Biochemist: The target is the transcriptional activator RfaH: MKHWYVVHTHANRELRASNNLLRQGFNVWLPQYRKKRRHAGRQEIVLRPLFPRYLFVRVNILEERWRTILSTLGVSNLIGNTDGPFLIEDDVIDAIQKRAGDDGIFELMPRKFVAGDKIKITSGPFAELEAIFHTESDTDRALVLLNLMGRDVRTSVSRQDIEEI

The starting minibinder is: MENEELKKIFEKIFDKLLDKLLNAKDEKEFEKYQKLMIIFLELYQKFFSGGSLSDKDKEVIKLLLDL

This is the structural model for those sequences.
């Protein structure tokens, strides 16, 4: 019977380990989430491991050559003890997977701001400046009060471009 | 402790940690719950694979319940 197990990877090798395990024919799941980052002055969306250095493999340890997992590039070990790897029940994995989007990628929930909250702008010409949250203008936009030269200026920014101080 | 009661406790902790991770307010809180979730998954695997939980393991479980 196949069960889920936890693979511990080398740092920053989660995708490498996942791809190498998939190439060997293992059923592999690497949970990922979307993260904004700046690259060459541009903001972009990248995929990051939800659990750094950890991914899941579904295998029957009684019938498969599961020890080849241990020699796979990017894999540090298979979590367990001297008696064998430790399983995770299907219900736990299913509960995690239910929280992912339809493409299997996790979306972090944005924090709700209320009027008067101090926020920092994270992108655009006003990046790193502090402002006061005023209101949501629509689903993806917010109006903030930015103090420029002693005057409060109402500015529309993407909701994803503000963060709590 | 009975396996079914402890399983329910693990399920509660798991749901709470996942909820806190996905709803973290900033990167510091997100990284905190990433680490706590990893610790929890290792405890979960140990228990459900027939391993014995140490007194330290049980203290961690209690702390995670109180989050």
């Amino acid at each position: 019977m196949k069960h889920w197990y936890v693979v511990h990877t080398h740092a920053n090798r989660e995708l490498r380990a996942s791809n190498n395990l998939l190439r060997q024919g293992f059923n592999v799941w690497l949970p990922q989430y979307r993260k904004k980052r700046r690259h060459a002055g541009r903001q972009e969306i990248v995929l990051r491991p939800l659990f750094p250095r950890y991914l899941f493999v579904r295998v029957n340890i009684l019938e498969e050559r599961w020890r080849t997992i241990l020699s796979t590039l990017g894999v540090s070990n298979l979590i367990g003890n001297t008696d064998g790897p430790f399983l995770i029940e299907d219900d736990v994995i299913d509960a995690i997977q239910k929280r992912a989007g339809d493409d299997g990628i996790f979306e972090l929930m944005p924090r709700k701001f209320v009027a008067g909250d101090k926020i920092k702008i994270t992108s655009g010409p006003f990046a790193e400046l502090e402002a006061i949250f005023h209101t949501e203008s629509d689903t993806d936009r917010a109006l903030v009060l930015l103090n420029l030269m002693g005057r409060d200026v109402r500015t529309s920014v993407s909701r994803q471009d503000i963060e709590e101080i | 402790m009975e396996n079914e009661e402890l399983k329910k406790i693990f399920e509660k902790i798991f749901d709470k940690l996942l909820d806190k991770l996905l709803n973290a307010k900033d990167e510091k809180e997100f990284e905190k719950y990433q680490k706590l979730m990893i610790i929890f998954l290792e405890l979960y695997q140990k228990f459900f694979s027939g391993g014995s939980l140490s007194d330290k393991d049980k203290e961690v479980i209690k702390l995670l319940l109180d989050l």

Structural biologist: Every structure here is predicted, and every binding outcome is inferred from those models rather than measured.

Biochemist: What do p.Phe14Ile and p.Glu42Lys do to the binder?

Structural biologist: Predicted affinity increases greatly, and this variant becomes the parent sequence. In the binder's first helix, Ile14 keeps the phenylalanine's contact with target Val92 but loses Ile96. In the second, Lys42 retains the hydrogen bond to target Tyr54 and also rests against Tyr54 and Ile79. That added packing may help, though neither change is tested alone.

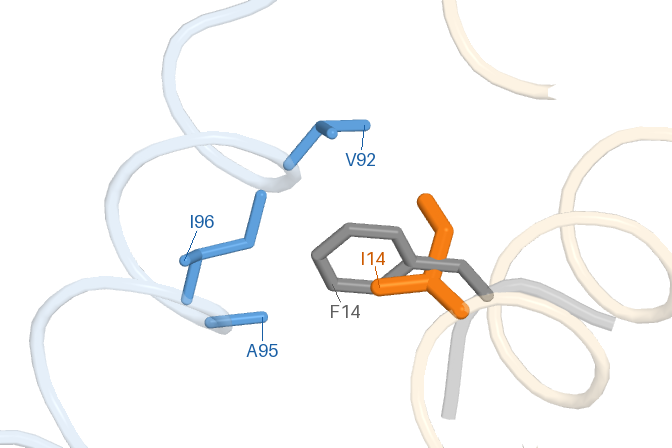
The p.Phe14Ile change, old side chain gray and new orange, with target Val92, Ala95 and Ile96 in blue. Only one of the repeated predictions is pictured each time, with dashes for its possible hydrogen bonds; the text counts only contacts that most of the models share.

Biochemist: What about p.Lys7Asn, p.Ile14Asp and p.Leu22Val?

Structural biologist: Predicted binding is sharply reduced, and the complex cannot be modelled reliably. In the parent sequence, these first-helix positions supply salt bridges to target Glu89 and Asp91 and packing against Val92, Arg99 and Phe106. Removing a positive charge, putting a carboxylate against a hydrophobic surface and shortening the leucine could all contribute.

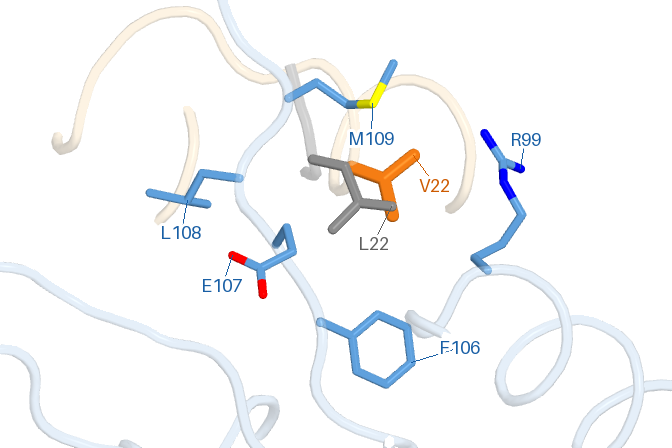
The p.Leu22Val change with target Arg99, Phe106 and Met109.

Biochemist: And p.Asn23Ser, p.Lys25Arg and p.Gln45Ala?

Structural biologist: This variant outperforms the parent sequence in silico and replaces it. In the binder's loop, Ser23 trades contact with target Met109 for a backbone hydrogen bond to Arg111. Arg25 replaces a hydrogen bond to target Arg111 with packing against Arg111 and Phe113 and a salt bridge to Asp117. These gains may outweigh losses in the second helix, where Ala45 keeps only the glutamine's packing against target Phe86.

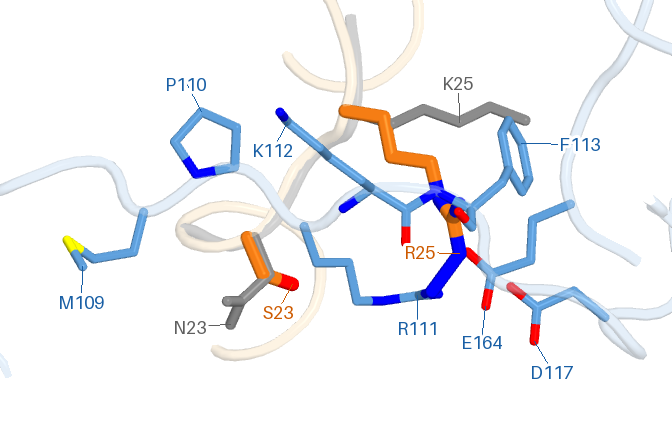
The p.Lys25Arg and p.Asn23Ser changes, old binder overlaid on the new pose, with target Met109, Arg111, Phe113 and Asp117.

Biochemist: How do p.Asp19Tyr and p.Phe48Pro fare?

Structural biologist: Predicted affinity is lower. Binder position 19 exchanges its salt bridge to target Arg99 for a hydrogen bond to Glu136, although binder Asp15 takes over the bridge. Pro48 gains contact with target Leu87 and Glu89, but proline lacks a backbone amide hydrogen and may unsettle the second helix.

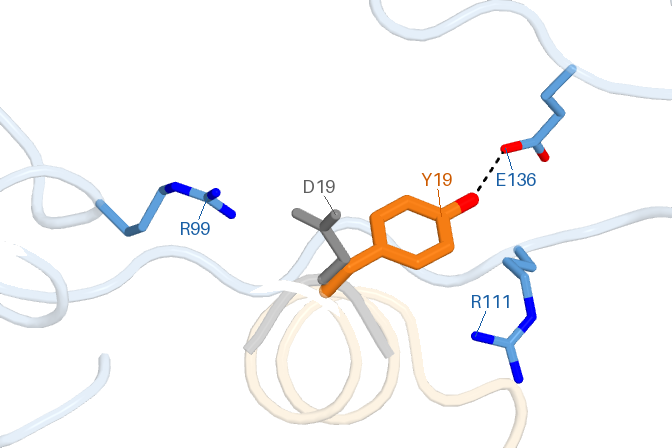
The p.Asp19Tyr change with target Arg99, Arg111 and Glu136.

Biochemist: What happens with p.Ser23Leu and p.Ser49Phe?

Structural biologist: The variant is predicted to bind more weakly. Leu23 touches target Met109 instead of bonding to the Arg111 backbone. Phe49, in the second helix, spreads over target residues Asp83 to Phe86 but loses the serine's bond to the Leu87 backbone. The added packing apparently fails to repay the lost hydrogen bonds.

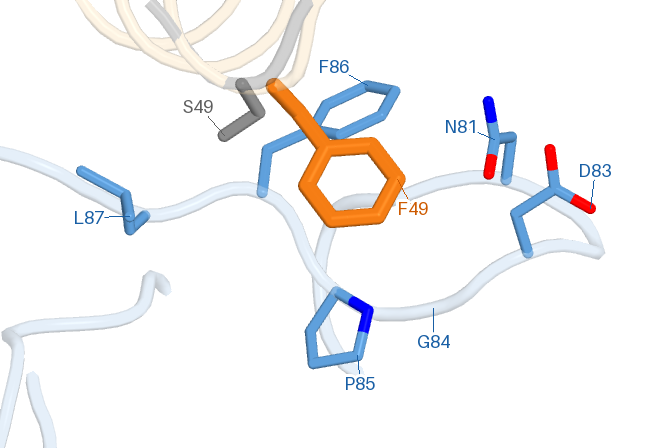
The p.Ser49Phe change with target Asp83, Gly84, Pro85, Phe86 and Leu87.

Biochemist: And p.Glu11Asn, p.Glu29Met, p.Met37Phe and p.Lys42Glu?

Structural biologist: Predicted affinity decreases. The changes at 11 and 29 remove like charges near target Asp91 and Glu164, and Phe37 keeps the methionine's partners. However, Glu42 stops packing against target Tyr54, despite keeping the hydrogen bond, and binder Arg25 loses its packing against target Arg111 and Phe113. Either loss could matter.

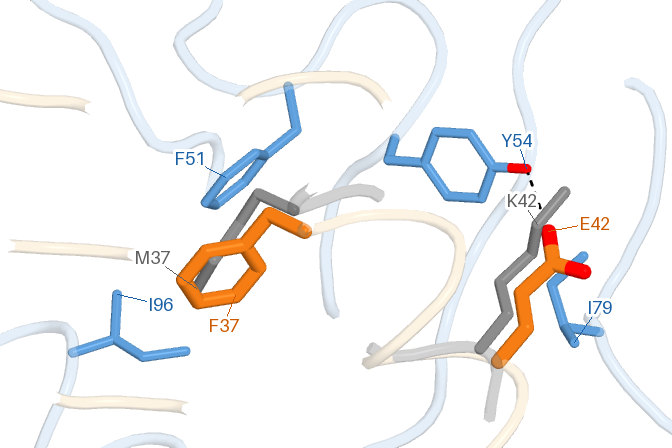
The p.Lys42Glu and p.Met37Phe changes with target Phe51, Tyr54, Ile79 and Ile96.

Biochemist: What about p.Asp15Glu, p.Ile38Val and p.Gly51Val?

Structural biologist: Predicted binding is essentially unchanged, so the parent sequence stays. Glu15 turns a glancing contact with target Arg99 into a salt bridge, Val38 still meets target Phe51 and Tyr54, and loop residue Val51 reaches target Phe86. Binder Arg25 loses its bridge to target Asp117, perhaps offsetting the gains.

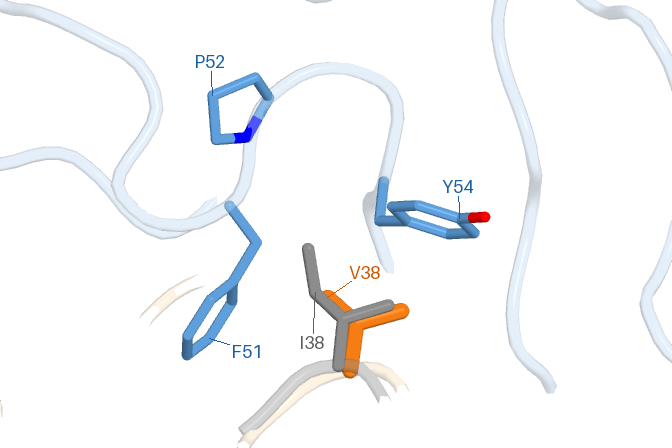
The p.Ile38Val change with target Phe51, Pro52 and Tyr54.

Biochemist: What follows from p.Leu22Lys, p.Gln34Glu and p.Ala45Phe?

Structural biologist: Predicted affinity is far lower, with no dependable binding geometry, so only the old contacts offer clues. Lys22 would bring positive charge beside target Arg99. Glu34 lacks the amide that hydrogen-bonds to the backbone of target Leu50, and Phe45 might crowd target Phe86.

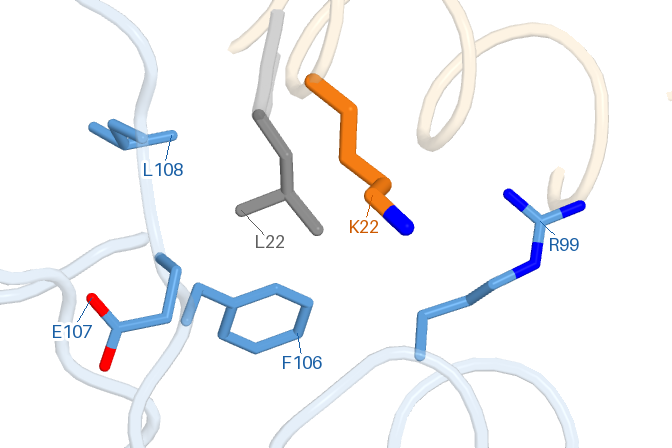
The p.Leu22Lys change with target Arg99, Phe106 and Leu108.

Biochemist: And p.Met37Phe with p.Ile38Val?

Structural biologist: Predicted affinity stays about level, and neither change is kept. Binder position 37 still lies against target Phe51 and Ile96, and position 38 against Phe51 and Tyr54. This part of the second helix seems to tolerate different hydrophobic shapes.

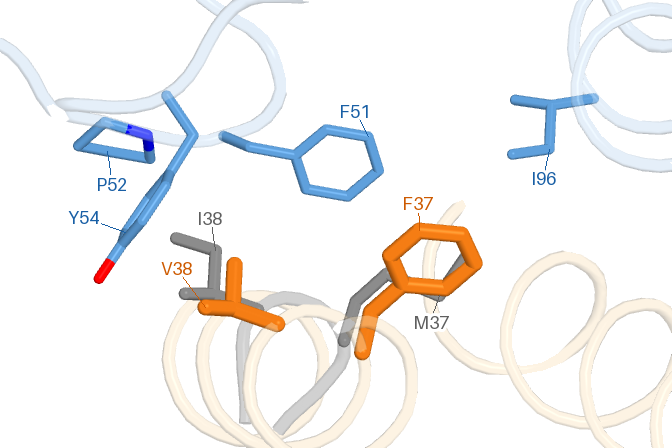
The p.Ile38Val and p.Met37Phe changes with target Phe51, Tyr54 and Ile96.

Biochemist: How about p.Asp15Asn and p.Leu22Asn?

Structural biologist: That variant underperforms badly in silico. Asn15 hydrogen-bonds to target Arg99, but Asn22 touches only target Leu108, giving up the leucine's packing against Arg99 and Phe106 and its backbone bond to Met109. Binder Ser23 also loses its bond to target Arg111. This suggests that the leucine helps hold the target's loop alongside the binder.

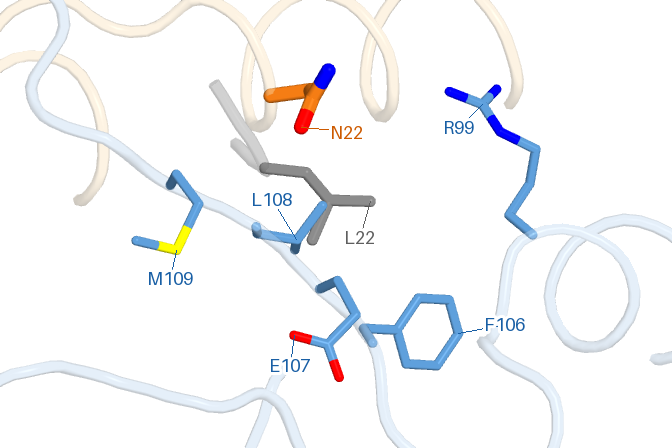
The p.Leu22Asn change with target Arg99, Phe106, Leu108 and Met109.

Biochemist: What do p.Ile14Phe, p.Phe48Lys and p.Asp66Lys do?

Structural biologist: They leave predicted binding much the same, and the parent sequence stands. Phe14 covers target Val92, Ala95 and Ile96, more than the isoleucine does. Lys48 gains a salt bridge to target Glu89 while binder Lys7 loses its bridges, possibly an even trade. Position 66, in the third helix, has no stable target partner either way.

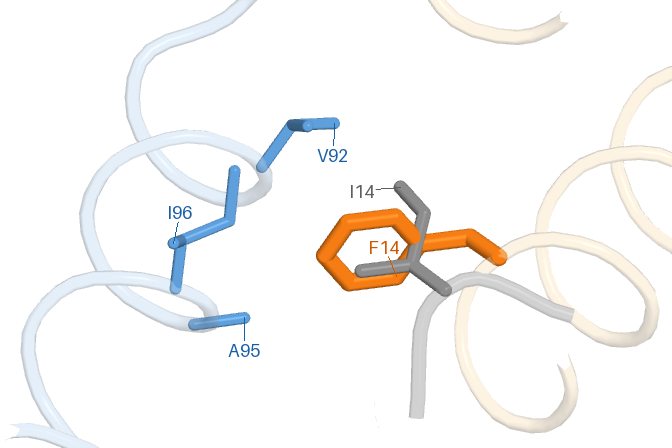
The p.Ile14Phe change with target Val92, Ala95 and Ile96.

Biochemist: And p.Leu18Trp, p.Leu22Phe, p.Arg25Tyr and p.Met37Phe?

Structural biologist: Predicted binding is reduced. Trp18 leaves target Ile96 for Phe106 and Leu108, while Phe22 loses target Arg99, Phe106 and Met109 and meets only Leu108. Tyr25 merely grazes the target, without the arginine's salt bridge, and Phe37 keeps the existing partners. The rings at 18 and 22 may be too bulky to seat the first helix well.

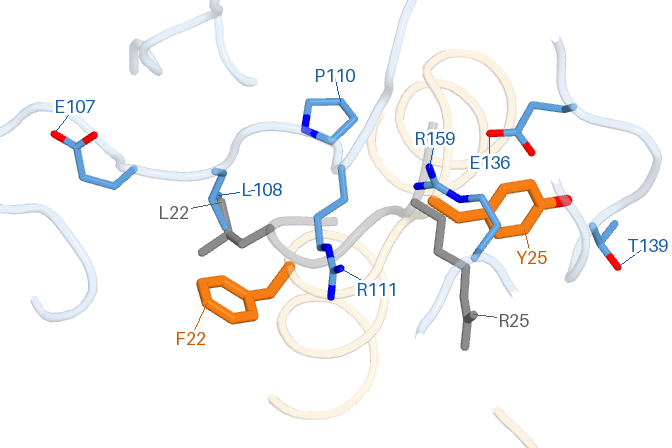
The p.Arg25Tyr and p.Leu22Phe changes with target Leu108, Arg111, Glu136 and Arg159.

Biochemist: What about p.Glu29Gln, p.Phe30Tyr and p.Leu41His?

Structural biologist: Predicted affinity decreases steeply. Gln29 removes a like charge near target Glu164, and Tyr30 swaps packing against target Leu50 for a bond to its backbone. His41 puts a polar ring against target Phe51 and Phe56, while binder Met37 and Ile38 lose target Ile96 and Phe51, respectively. Adding polarity to this hydrophobic face is a plausible cause.

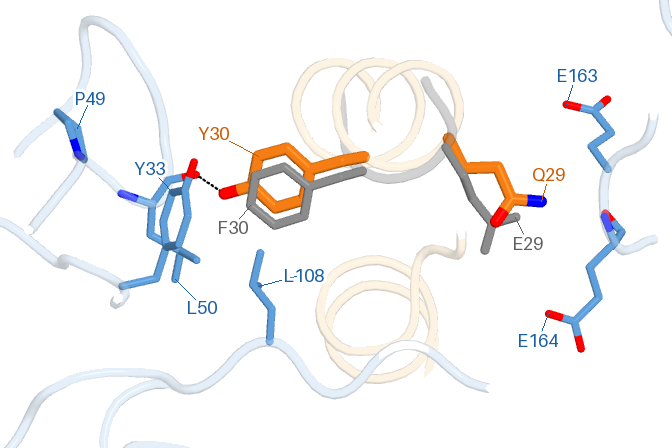
The p.Phe30Tyr and p.Glu29Gln changes with target Tyr33, Leu50, Leu108 and Glu164.

Biochemist: How do p.Arg25Phe and p.Ala45Glu compare?

Structural biologist: The variant is predicted to bind far more weakly. Phe25 still lies against target Arg111 and Phe113 but cannot form a salt bridge to Asp117. Glu45 leaves target Phe86 for Ile79, where shielding a carboxylate from water is probably costly.

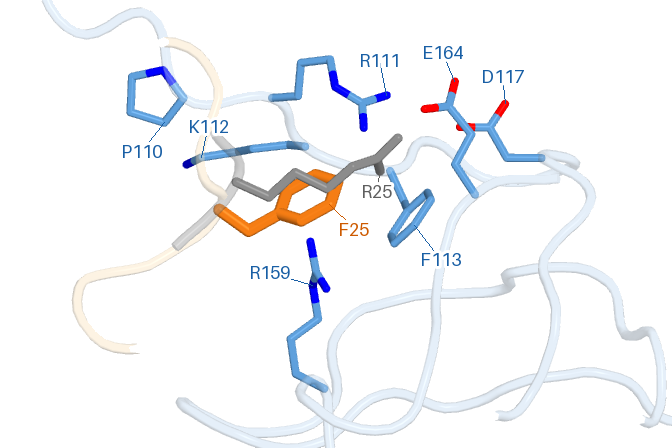
The p.Arg25Phe change with target Arg111, Phe113, Asp117 and Arg159.

Biochemist: And p.Leu18Arg, p.Leu22Phe, p.Ala24Ile and p.Glu29Pro?

Structural biologist: Predicted affinity is much lower, and the binder shifts position. Arg18 and Phe22 leave the area around target Arg99 for Pro52, loop residue Ile24 brushes target Arg53, and Pro29 makes no lasting contact. A charge at a hydrophobic position and a proline in the second helix could both disfavor the original arrangement.

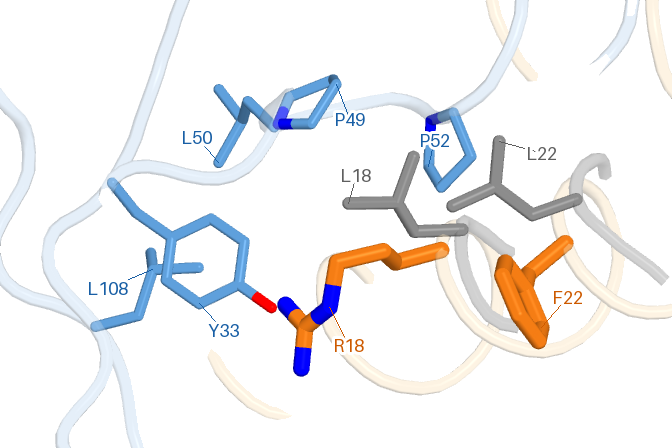
The p.Leu22Phe and p.Leu18Arg changes, old binder overlaid on the new pose, with target Tyr33, Pro52 and Leu108.

Biochemist: What happens with p.Lys7Gln, p.Gln34Met, p.Ile38Ser and p.Tyr44Ser?

Structural biologist: Predicted binding is greatly reduced, and the binder's placement is uncertain. Judging from the parent sequence, Gln7 forfeits salt bridges to target Glu89 and Asp91, and Met34 the hydrogen bond to target Leu50. The small serines probably cover target Phe51, Tyr54, Ile88 and Val92 poorly.

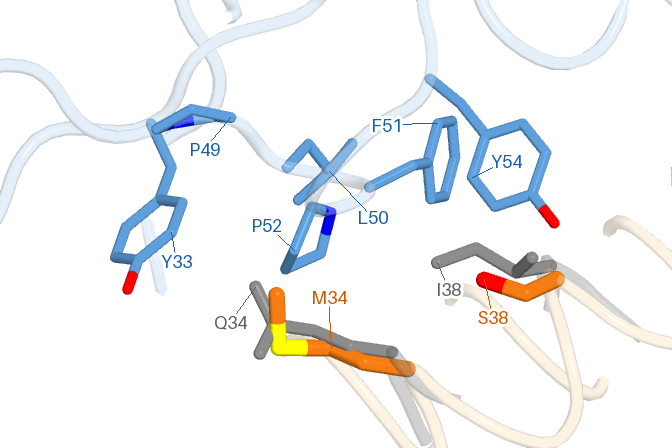
The p.Gln34Met and p.Ile38Ser changes with target Leu50, Phe51, Pro52 and Tyr54.

Biochemist: What about p.Ala24Pro, p.Met37Phe, p.Tyr44Asp and p.Gly51Val?

Structural biologist: Predicted binding is improved, and these changes are kept. Where the alanine only skims the target, Pro24 forms a backbone hydrogen bond with target Arg111, and binder Ser23 switches to target Met109. Proline may steady this loop. Val51 adds contact with target Phe86, Phe37 retains target Phe51 and Ile96, and binder Asp15 gains a salt bridge to target Arg99. Asp44 loses the tyrosine's packing and its bond to target Glu89, so not every change necessarily helps.

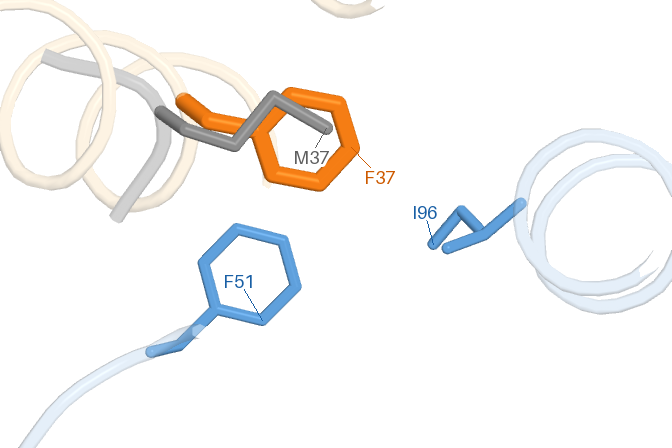
The p.Met37Phe change with target Phe51 and Ile96.

Biochemist: Which design is best overall?

Structural biologist: That last variant, with a confidently modelled interface and far higher predicted affinity than the start. It carries p.Phe14Ile, p.Asn23Ser, p.Ala24Pro, p.Lys25Arg, p.Met37Phe, p.Glu42Lys, p.Tyr44Asp, p.Gln45Ala and p.Gly51Val.

Its sequence is: MENEELKKIFEKIIDKLLDKLLSPRDEKEFEKYQKLFIIFLKLDAKFFSGVSLSDKDKEVIKLLLDL

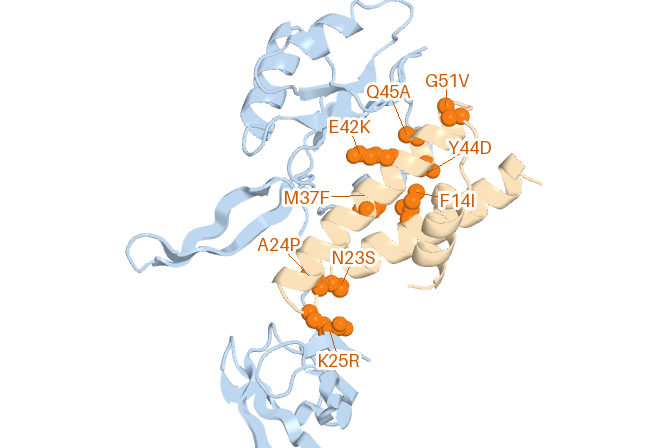
The final complex, target pale blue and binder pale orange, with side chains that differ from the start as orange spheres.

Biochemist: So what does this target want from a binder?

Structural biologist: The predictions favor a hydrophobic center, although grouped changes make each position's role an inference. Binder Leu18 and Leu22 suit target Ile96, Arg99 and Phe106. Nonpolar residues at binder positions 30, 37, 38 and 41 cover target Leu50, Phe51, Tyr54 and Phe56, and there is some latitude in hydrophobic shape at 14, 37 and 38.

Around that center, they favor hydrogen bonds to the target backbone from binder Ser23, Pro24, Gln34 and Ser49. Binder Lys7 and Arg25 pair with target carboxylates, Asp15 and Asp19 with target Arg99, and Lys42 with target Tyr54, while a small residue suffices at 45. They disfavor polar, charged or bulky aromatic replacements at 18 and 22, added polarity at 30, 38 and 41, acids at 14 and 45, and prolines within the second helix.